Design review of a nanobody against a Nostocaceae PIN domain protein

The site on this PIN domain-containing protein from Nostocaceae posed a problem of mixed chemistry. Its helices and a short loop presented leucine, valine and alanine, which offer no side-chain hydrogen bonds, among charged and polar residues that are costly to bury without a partner. A nanobody (VHH) had to accommodate both. Every structure and binding outcome here was predicted, and none was measured.

Target sequence: MKVLFDTNVLLDALLAREPFVTEAAFLLEAVESGQIEGFMSATTVTDVHYLVGRQTKSAEVAITAVTKLLALMEVCAVDRGVLEQAIELKLADFEDAVQVASAINWNLEAIVTRDTSGFEG

Starting binder: QVQLQESGGGLVQAGGSLRLSCAASGSISRFVYSGWYRQAPGKQRELLASIWFVGFAFYADSVKDRFTISRDNAKNTVYLQINSLKPEDTAVYYCNSLDLEDDDTSDEYWGQGTQVTVSS

Folding the sequences together gives this model.
Amino acid sequence: MKVLFDTNVLLDALLAREPFVTEAAFLLEAVESGQIEGFMSATTVTDVHYLVGRQTKSAEVAITAVTKLLALMEVCAVDRGVLEQAIELKLADFEDAVQVASAINWNLEAIVTRDTSGFEG
Amino acid sequence: QVQLQESGGGLVQAGGSLRLSCAASGSISRFVYSGWYRQAPGKQRELLASIWFVGFAFYADSVKDRFTISRDNAKNTVYLQINSLKPEDTAVYYCNSLDLEDDDTSDEYWGQGTQVTVSS
């Protein structure tokens, strides 16, 4: 099962954010054990680096987070085609539209979010 | 007031093993990230291993086949198992831990260090 992880789910696990951390950690454990195949967009990688670095005040910690996620997850490139498809989705949140367009372009089966109803499109 | 205390260092012969512990005291619920570092005299501090609250571990290439990091969240304690020790592993070993609160601030804590000395 090929699954795209939303940026916030990854941050919930890494930064131990309640009440979401337990479920986020469980899903990432499923990726690590090979029960699901985890994907993240290239924009998620840069967002994780920025947000972890800001909150920890450490570029070193941010790089360890990114390095671990790259070892665990596949990366969906975000090219011109993905961005144009995202625009055509006409979702209110463009970052969400990029996530959906990435999942479609890479034939992924699901998107993991805190609220799965937010990606019905 | 949170304090980190390293223990488990000492003198060991080459090829030996030690288990370092980093125990937290004080009123803190969890650390989101903990790391083990070492510093030999005249050298820069070197990150060896780190572990996230959810159990993800990172290792520096120089030690990834000999060192193992783990954590016990119930005891707020992080461990570093250091095997197949070499004289070049001689250093003061430090732990640090990060607590992230909801207000976008981080609290970083360091231990005092524990000496590891590996004789040939």
């Amino acid at each position: 099962m090929k699954v795209l992880f939303d940026t916030n789910v990854l941050l919930d696990a890494l930064l131990a954010r309640e009440p979401f951390v337990t479920e986020a950690a469980f899903l990432l454990e499923a990726v690590e054990s090979g029960q699901i195949e985890g994907f993240m967009s290239a924009t998620t990688v840069t967002d994780v680096h920025y947000l972890v670095g800001r909150q920890t005040k450490s570029a070193e910690v941010a790089i360890t987070a990114v390095t671990k996620l790259l070892a665990l997850m596949e990366v969906c490139a975000v090219d011109r085609g993905v961005l144009e498809q995202a625009i055509e989705l006409k979702l209110a949140d463009f970052e969400d539209a990029v996530q959906v367009a990435s999942a479609i372009n890479w034939n992924l089966e699901a998107i993991v979010t805190r609220d799965t109803s937010g990606f019905e499109g | 007031q949170v304090q980190l205390q390293e223990s488990g260092g000492g003198l060991v012969q080459a090829g030996g093993s030690l288990r370092l512990s980093c125990a937290a005291s004080g009123s803190i619920s969890r650390f989101v990230y903990s790391g083990w570092y070492r510093q030999a005299p005249g050298k820069q501090r070197e990150l060896l291993a780190s572990i996230w609250f959810v159990g993800f571990a990172f290792y520096a290439d120089s030690v990834k086949d000999r060192f193992t990091i783990s954590r016990d969240n119930a005891k707020n304690t992080v461990y570093l198992q250091i095997n197949s020790l070499k004289p070049e592993d001689t250093a003061v070993y430090y732990c640090n831990s990060l607590d992230l609160e909801d207000d976008d601030t981080s609290d970083e804590y360091w231990g005092q260090g524990t000496q590891v000395t590996v004789s040939s």

Residues are numbered sequentially along each chain, not by an antibody scheme. Each step made one swap in the current lead, the best design up to that point, which was initially the starting binder.

The binder was first altered by F58D, in CDR2, and its predicted grip stayed about as it was. The phenylalanine had rested against target T64 and T67, whereas the aspartate only grazed T64 and K68, and the binder's framework L47 lost contact with target E60. The ring apparently contributed little. The swap was not kept.

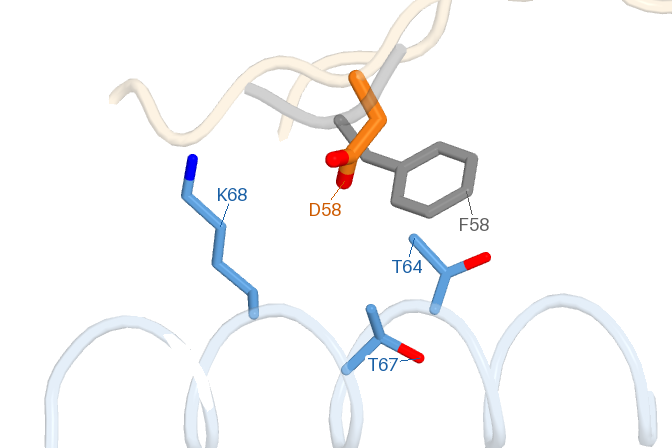
F58D near target T64, T67 and K68, with the old side chain gray, the new one orange and target residues blue. In every panel, a dashed line is a polar contact in that particular model; some don't hold up in repeat predictions, and the text doesn't count them.

On the next prediction, V54G in CDR2 made binding weaker. The valine had fitted against target A13 and A25, which glycine hardly reached. Removing the side chain probably left these small nonpolar residues uncovered, and may also have made the loop more flexible. The valine stayed.

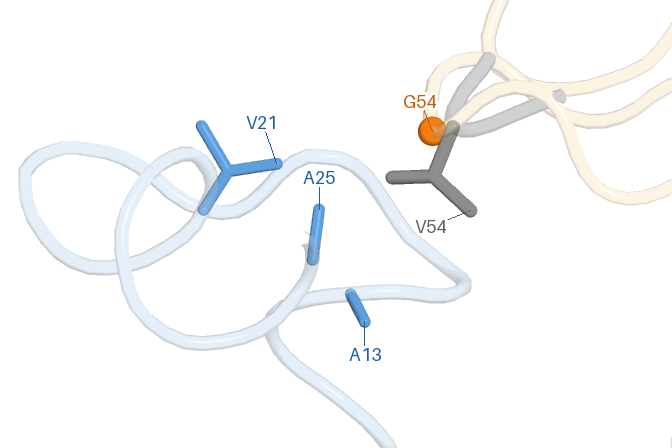
V54G beside target A13, V21 and A25.

Swapping V32F in CDR1 raised predicted affinity greatly. The valine had touched target L15, and phenylalanine kept that contact while extending to T56. Elsewhere, binder F56 gained target L69, binder L100 moved from L15 to R17, and the backbone of binder T105 formed a hydrogen bond to target Q55. The larger ring plausibly filled space between two helices and helped CDR3 settle beside it. This design became the current lead.

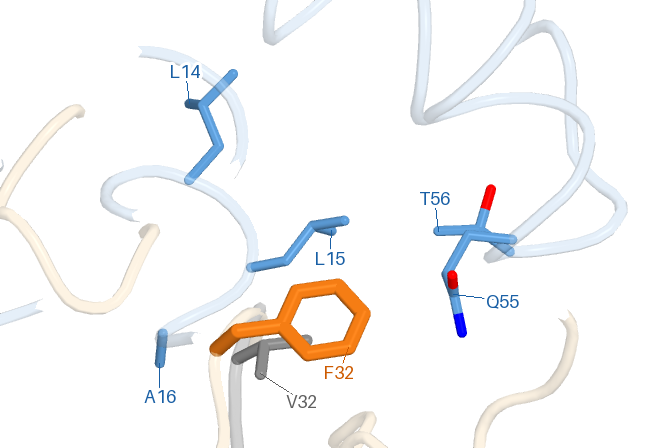
V32F among target L14, L15, A16, Q55 and T56.

Compared with that lead, the binder carrying D102E in CDR3 showed a loss of predicted affinity. The aspartate's backbone had hydrogen-bonded to target Q55, but the glutamate made no consistent contact. Binder T105 and S106 also lost hydrogen bonds to Q55, and binder F56 lost target L69. Since the charge was unchanged, the longer side chain may have disturbed the loop's shape. The swap was dropped.

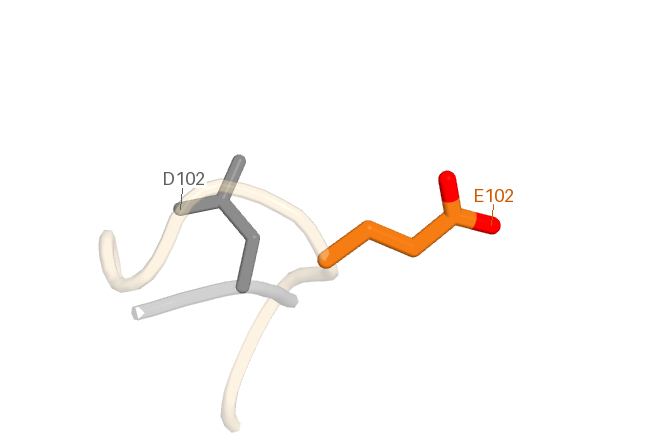
D102E, with no target residue close enough to be drawn.

W52V in CDR2 yielded a binder predicted to grip less firmly. Tryptophan had covered target L14, V52, V61 and A65 and hydrogen-bonded to T64, while valine merely brushed L14 and V61. Binder F32, Y33 and F58 picked up contacts, but the salt bridge from binder D104 to target R54 and the T105 bond to Q55 disappeared. Valine was probably too small for so broad a nonpolar patch, and the lead kept its tryptophan.

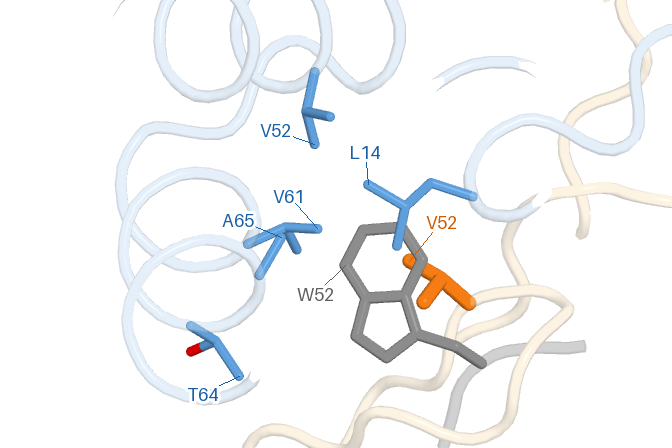
W52V facing target L14, V52, V61, T64 and A65.

Checked in silico, Y33Q in CDR1 looked like a downgrade. The tyrosine had leaned on target V61, which glutamine scarcely touched, and no other contact changed. A flexible polar amide was perhaps a poor neighbor for a valine. The swap was discarded.

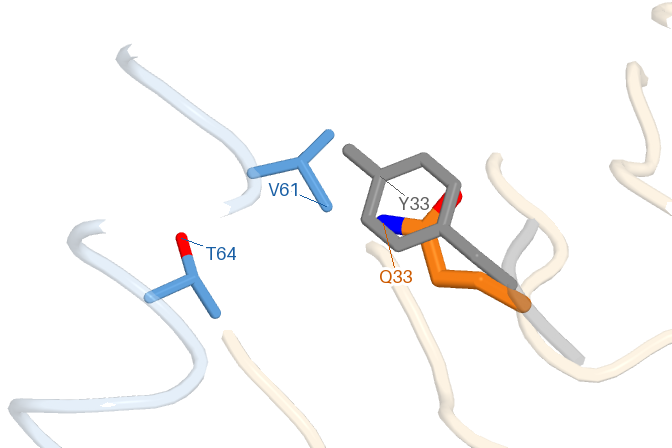
Y33Q near target V61 and T64.

The same position was then altered by Y33H, which left the modelled grip about the same. Histidine retained the contact with target V61, although binder F56 slipped off target L69. A smaller ring without the hydroxyl seemed adequate here, but it offered no advantage and the lead stood.

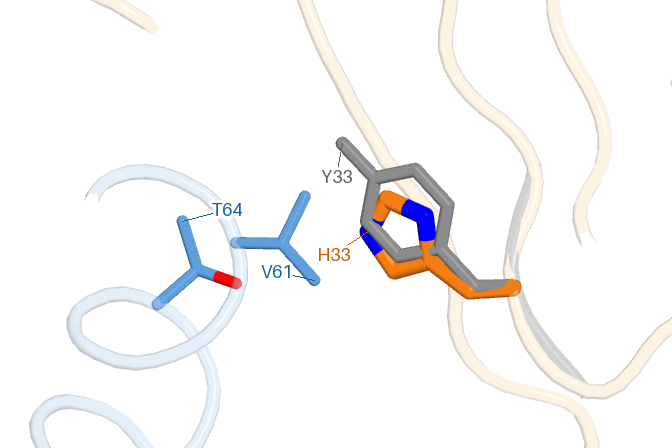
Y33H near target V61 and T64.

F58V was predicted to make binding essentially no different. Valine lay against target T64 as phenylalanine had, and binder F56 again lost target L69. With the earlier aspartate result, this suggested that position 58 was peripheral and indifferent to quite large changes in chemistry. The lead was unchanged.

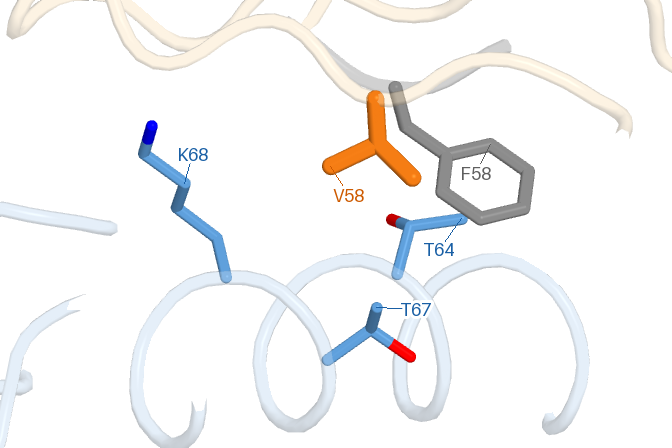
F58V near target T64, T67 and K68.

Putting D102T into CDR3 kept predicted affinity about level. Threonine preserved the backbone hydrogen bond to target Q55, and binder L100 regained target L15. The negative charge therefore seemed dispensable. What the tolerated residues shared, and glutamate lacked, was a short side chain and an intact backbone bond. The swap was not adopted.

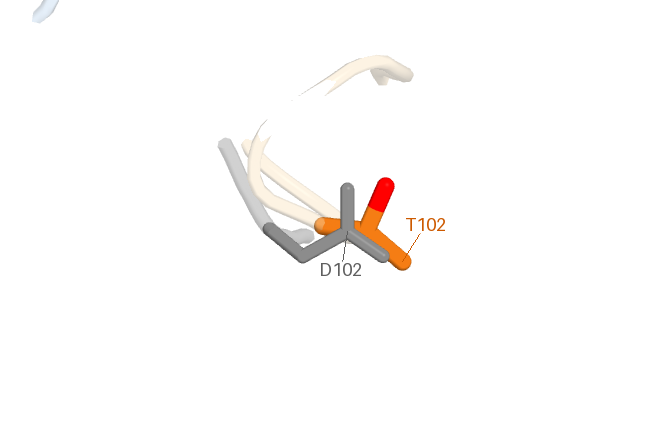
D102T, with no target residue close enough to be drawn.

Against the current lead, the binder carrying Y33I showed no appreciable change in predicted affinity. Isoleucine made only glancing contact with target V61, much like glutamine, so the contacts did not explain their different outcomes. Isoleucine may simply have been easier to shield from water than an unpaired amide. Tyrosine remained in the lead.

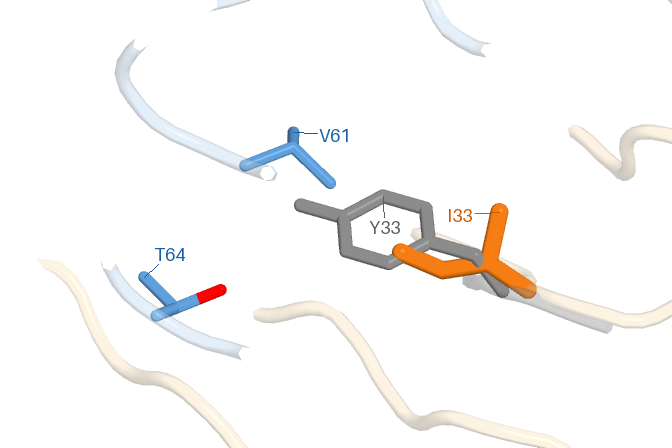
Y33I near target V61 and T64.

F56W in CDR2 gave a binder expected to hold the target more firmly. Phenylalanine had sat against target L14, K68, L69 and L72. Tryptophan kept all of these, reached L28 and formed a hydrogen bond to target E32. Its indole likely suited this spot by covering more leucine surface while offering a ring NH to the neighboring carboxylate. This design, with F32 and W56, became the current lead.

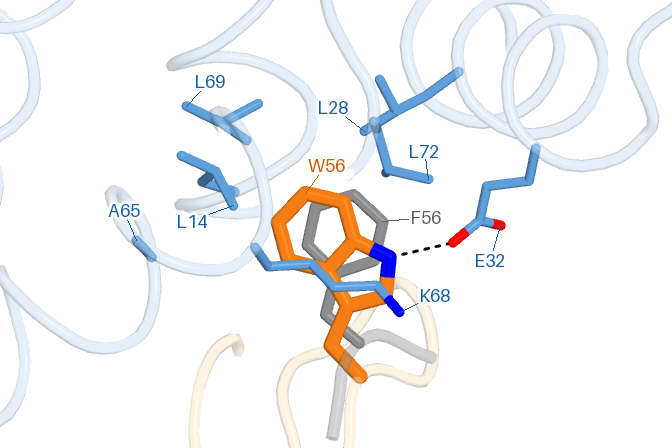
F56W among target L14, L28, E32, A65, K68, L69 and L72.

Put through the calculation, W52F came out as a downgrade. Phenylalanine contacted target L14, V52 and V61 but gave up tryptophan's contact with A65 and its hydrogen bond to T64. Binder F32 and Y33 gained contacts, while binder T105 lost its bond to target Q55. As with valine, the result suggested a need for the indole's breadth, its NH, or both. The swap was rejected.

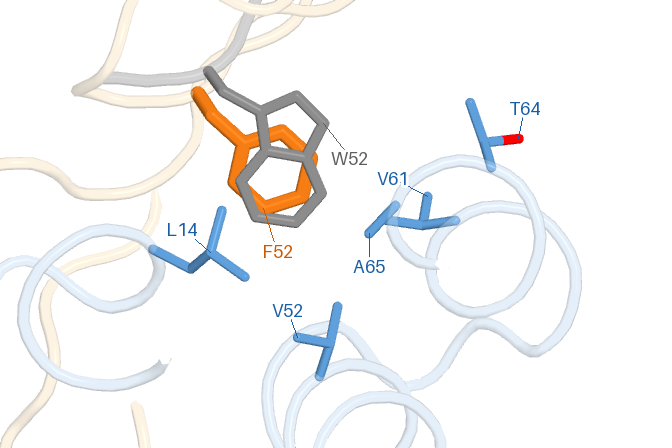
W52F facing target L14, V52, V61, T64 and A65.

The lead was next altered by F53N in CDR2, which loosened its predicted grip sharply. The ring had lain across target A16 and V21. Asparagine traded those contacts for a hydrogen bond to the backbone of target A13, and the salt bridge from binder R30 to target E18 was lost. The new bond apparently could not make up for what went missing, and phenylalanine stayed.

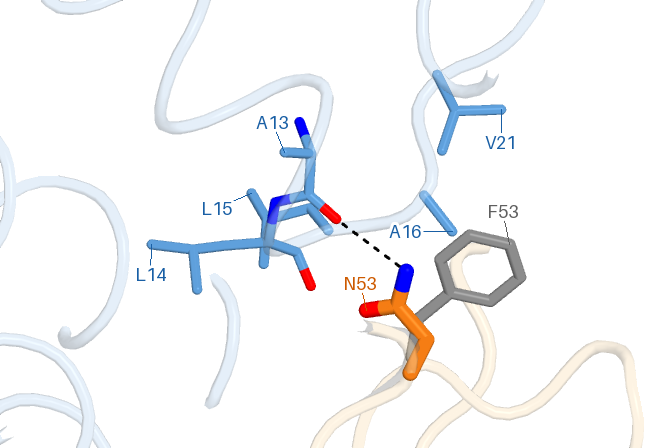
F53N beside target A13, L14, L15, A16 and V21.

By prediction, F53D also made binding weaker, though less severely. Aspartate still touched target A16 but not V21. Binder W52 lost its hydrogen bond to target T64, and framework L47 regained target E60. Both small polar replacements left V21 without the ring, which pointed to a need for nonpolar bulk. Why the charged one did less harm was uncertain, though it spared the R30 salt bridge. It was not kept.

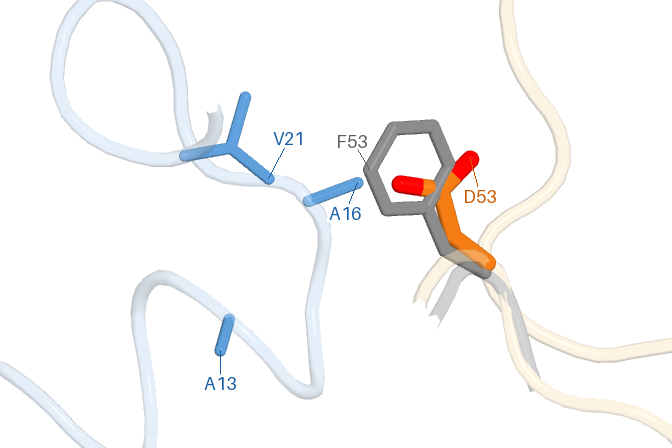
F53D beside target A13, A16 and V21.

Swapping A57T in CDR2 lowered computed affinity. Neither residue made lasting contact with the target, and the only change was that binder L47 touched target E60, so the contacts did not account for the loss. A branched side chain might have shifted the neighboring W56, but that was conjecture. Alanine was retained.

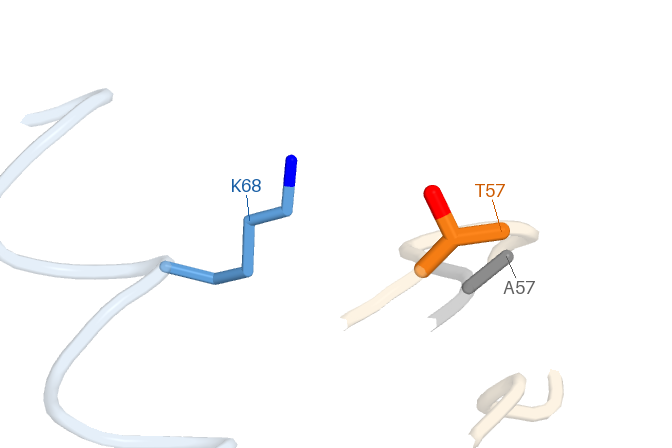
A57T near target K68.

Relative to the current lead, the binder carrying F32P in CDR1 showed a large loss of predicted affinity. Proline kept target L15 but fell short of T56, and binder D102, T105 and S106 all lost hydrogen bonds to target Q55. This fitted the idea that the phenyl ring supported CDR3, although proline's constrained backbone could also have contributed. The lead did not change.

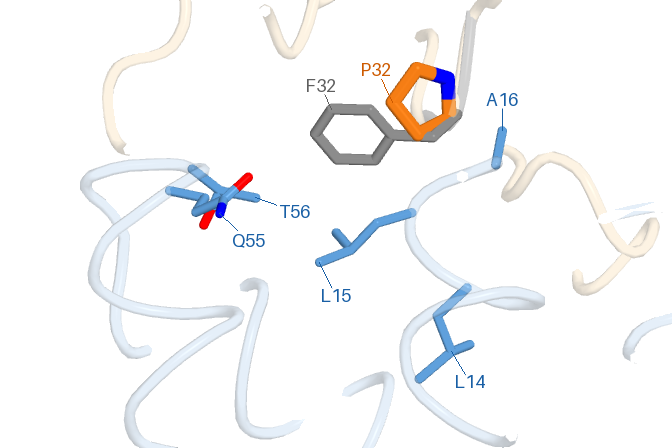
F32P among target L14, L15, A16, Q55 and T56.

F32H produced a binder modelled to grip far less firmly. Histidine contacted target L15 and A16 instead of L15 and T56, while binder L100 and T105 lost their hold on target Q55. A smaller, more polar ring was apparently no substitute. Valine, proline and histidine had all missed T56 and lacked the T105 bond, and all fared much worse than phenylalanine, which stayed.

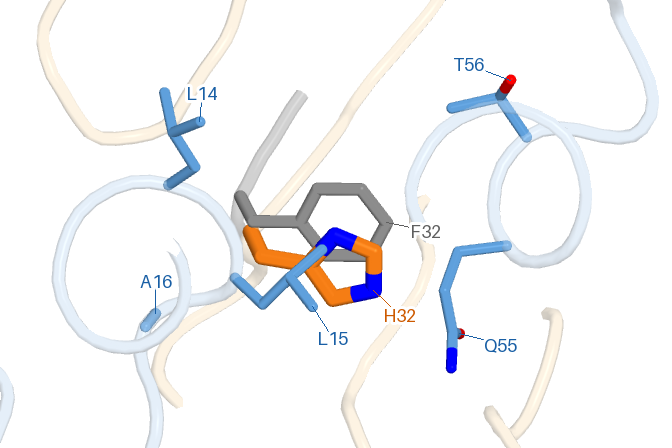
F32H among target L14, L15, A16, Q55 and T56.

Checked computationally, Y33E looked like a major downgrade. Glutamate hardly met target V61, where tyrosine had rested. Binder W52 lost its hydrogen bond to target T64, and binder D102 and S106 lost bonds to Q55. Since glutamate fared worse than the similarly shaped glutamine had, an unpaired charge beside nonpolar surface was a likely cause. The swap was discarded.

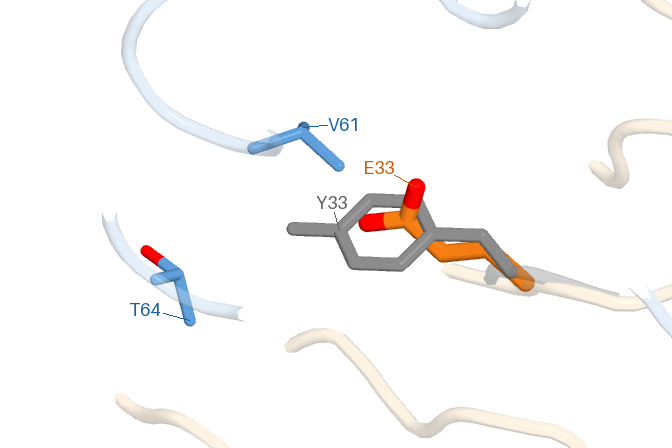
Y33E near target V61 and T64.

The best design overall carried V32F and F56W. It was predicted to bind far better than the starting nanobody, and its modelled interface was a confident one.

Final binder: QVQLQESGGGLVQAGGSLRLSCAASGSISRFFYSGWYRQAPGKQRELLASIWFVGWAFYADSVKDRFTISRDNAKNTVYLQINSLKPEDTAVYYCNSLDLEDDDTSDEYWGQGTQVTVSS

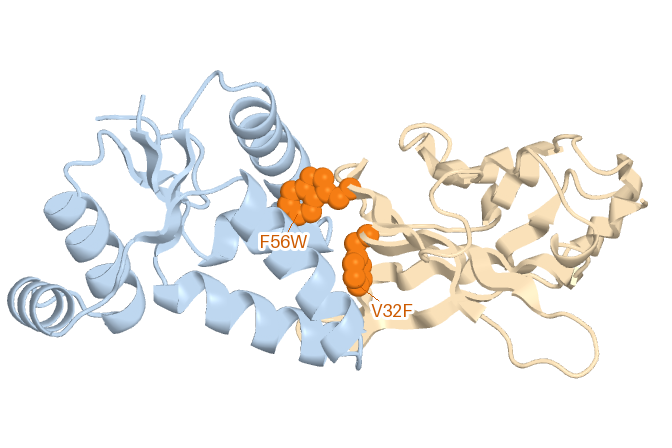
The whole final complex, with the target pale blue, the binder pale orange and the side chains that differ from the start shown as orange spheres.

The predictions favored large aromatic side chains over this target's nonpolar patches. Binder position 32 did best with phenylalanine spanning target L15 and T56, and position 53 with phenylalanine across A16 and V21. Positions 52 and 56 did best with tryptophan, each touching target L14 and pairing nonpolar coverage with a hydrogen bond, to T64 and E32 respectively. Valine at binder position 54 was preferred to glycine over target A13.

Polar contacts surrounded that core. Binder R30 and D104 formed salt bridges with target E18 and R54, and binder D102, T105 and S106 hydrogen-bonded to target Q55. Of these positions only 102 was varied, and it accepted short aspartate or threonine. Position 33 accepted tyrosine, histidine or isoleucine beside target V61, and position 58 tolerated everything tried.

The predictions argued against smaller or more polar replacements at binder positions 32, 52 and 53, glycine at 54, glutamine or especially glutamate at 33, glutamate at 102 and threonine at 57. They favored filling the nonpolar surface, with polar groups placed where they found a partner without giving up that coverage.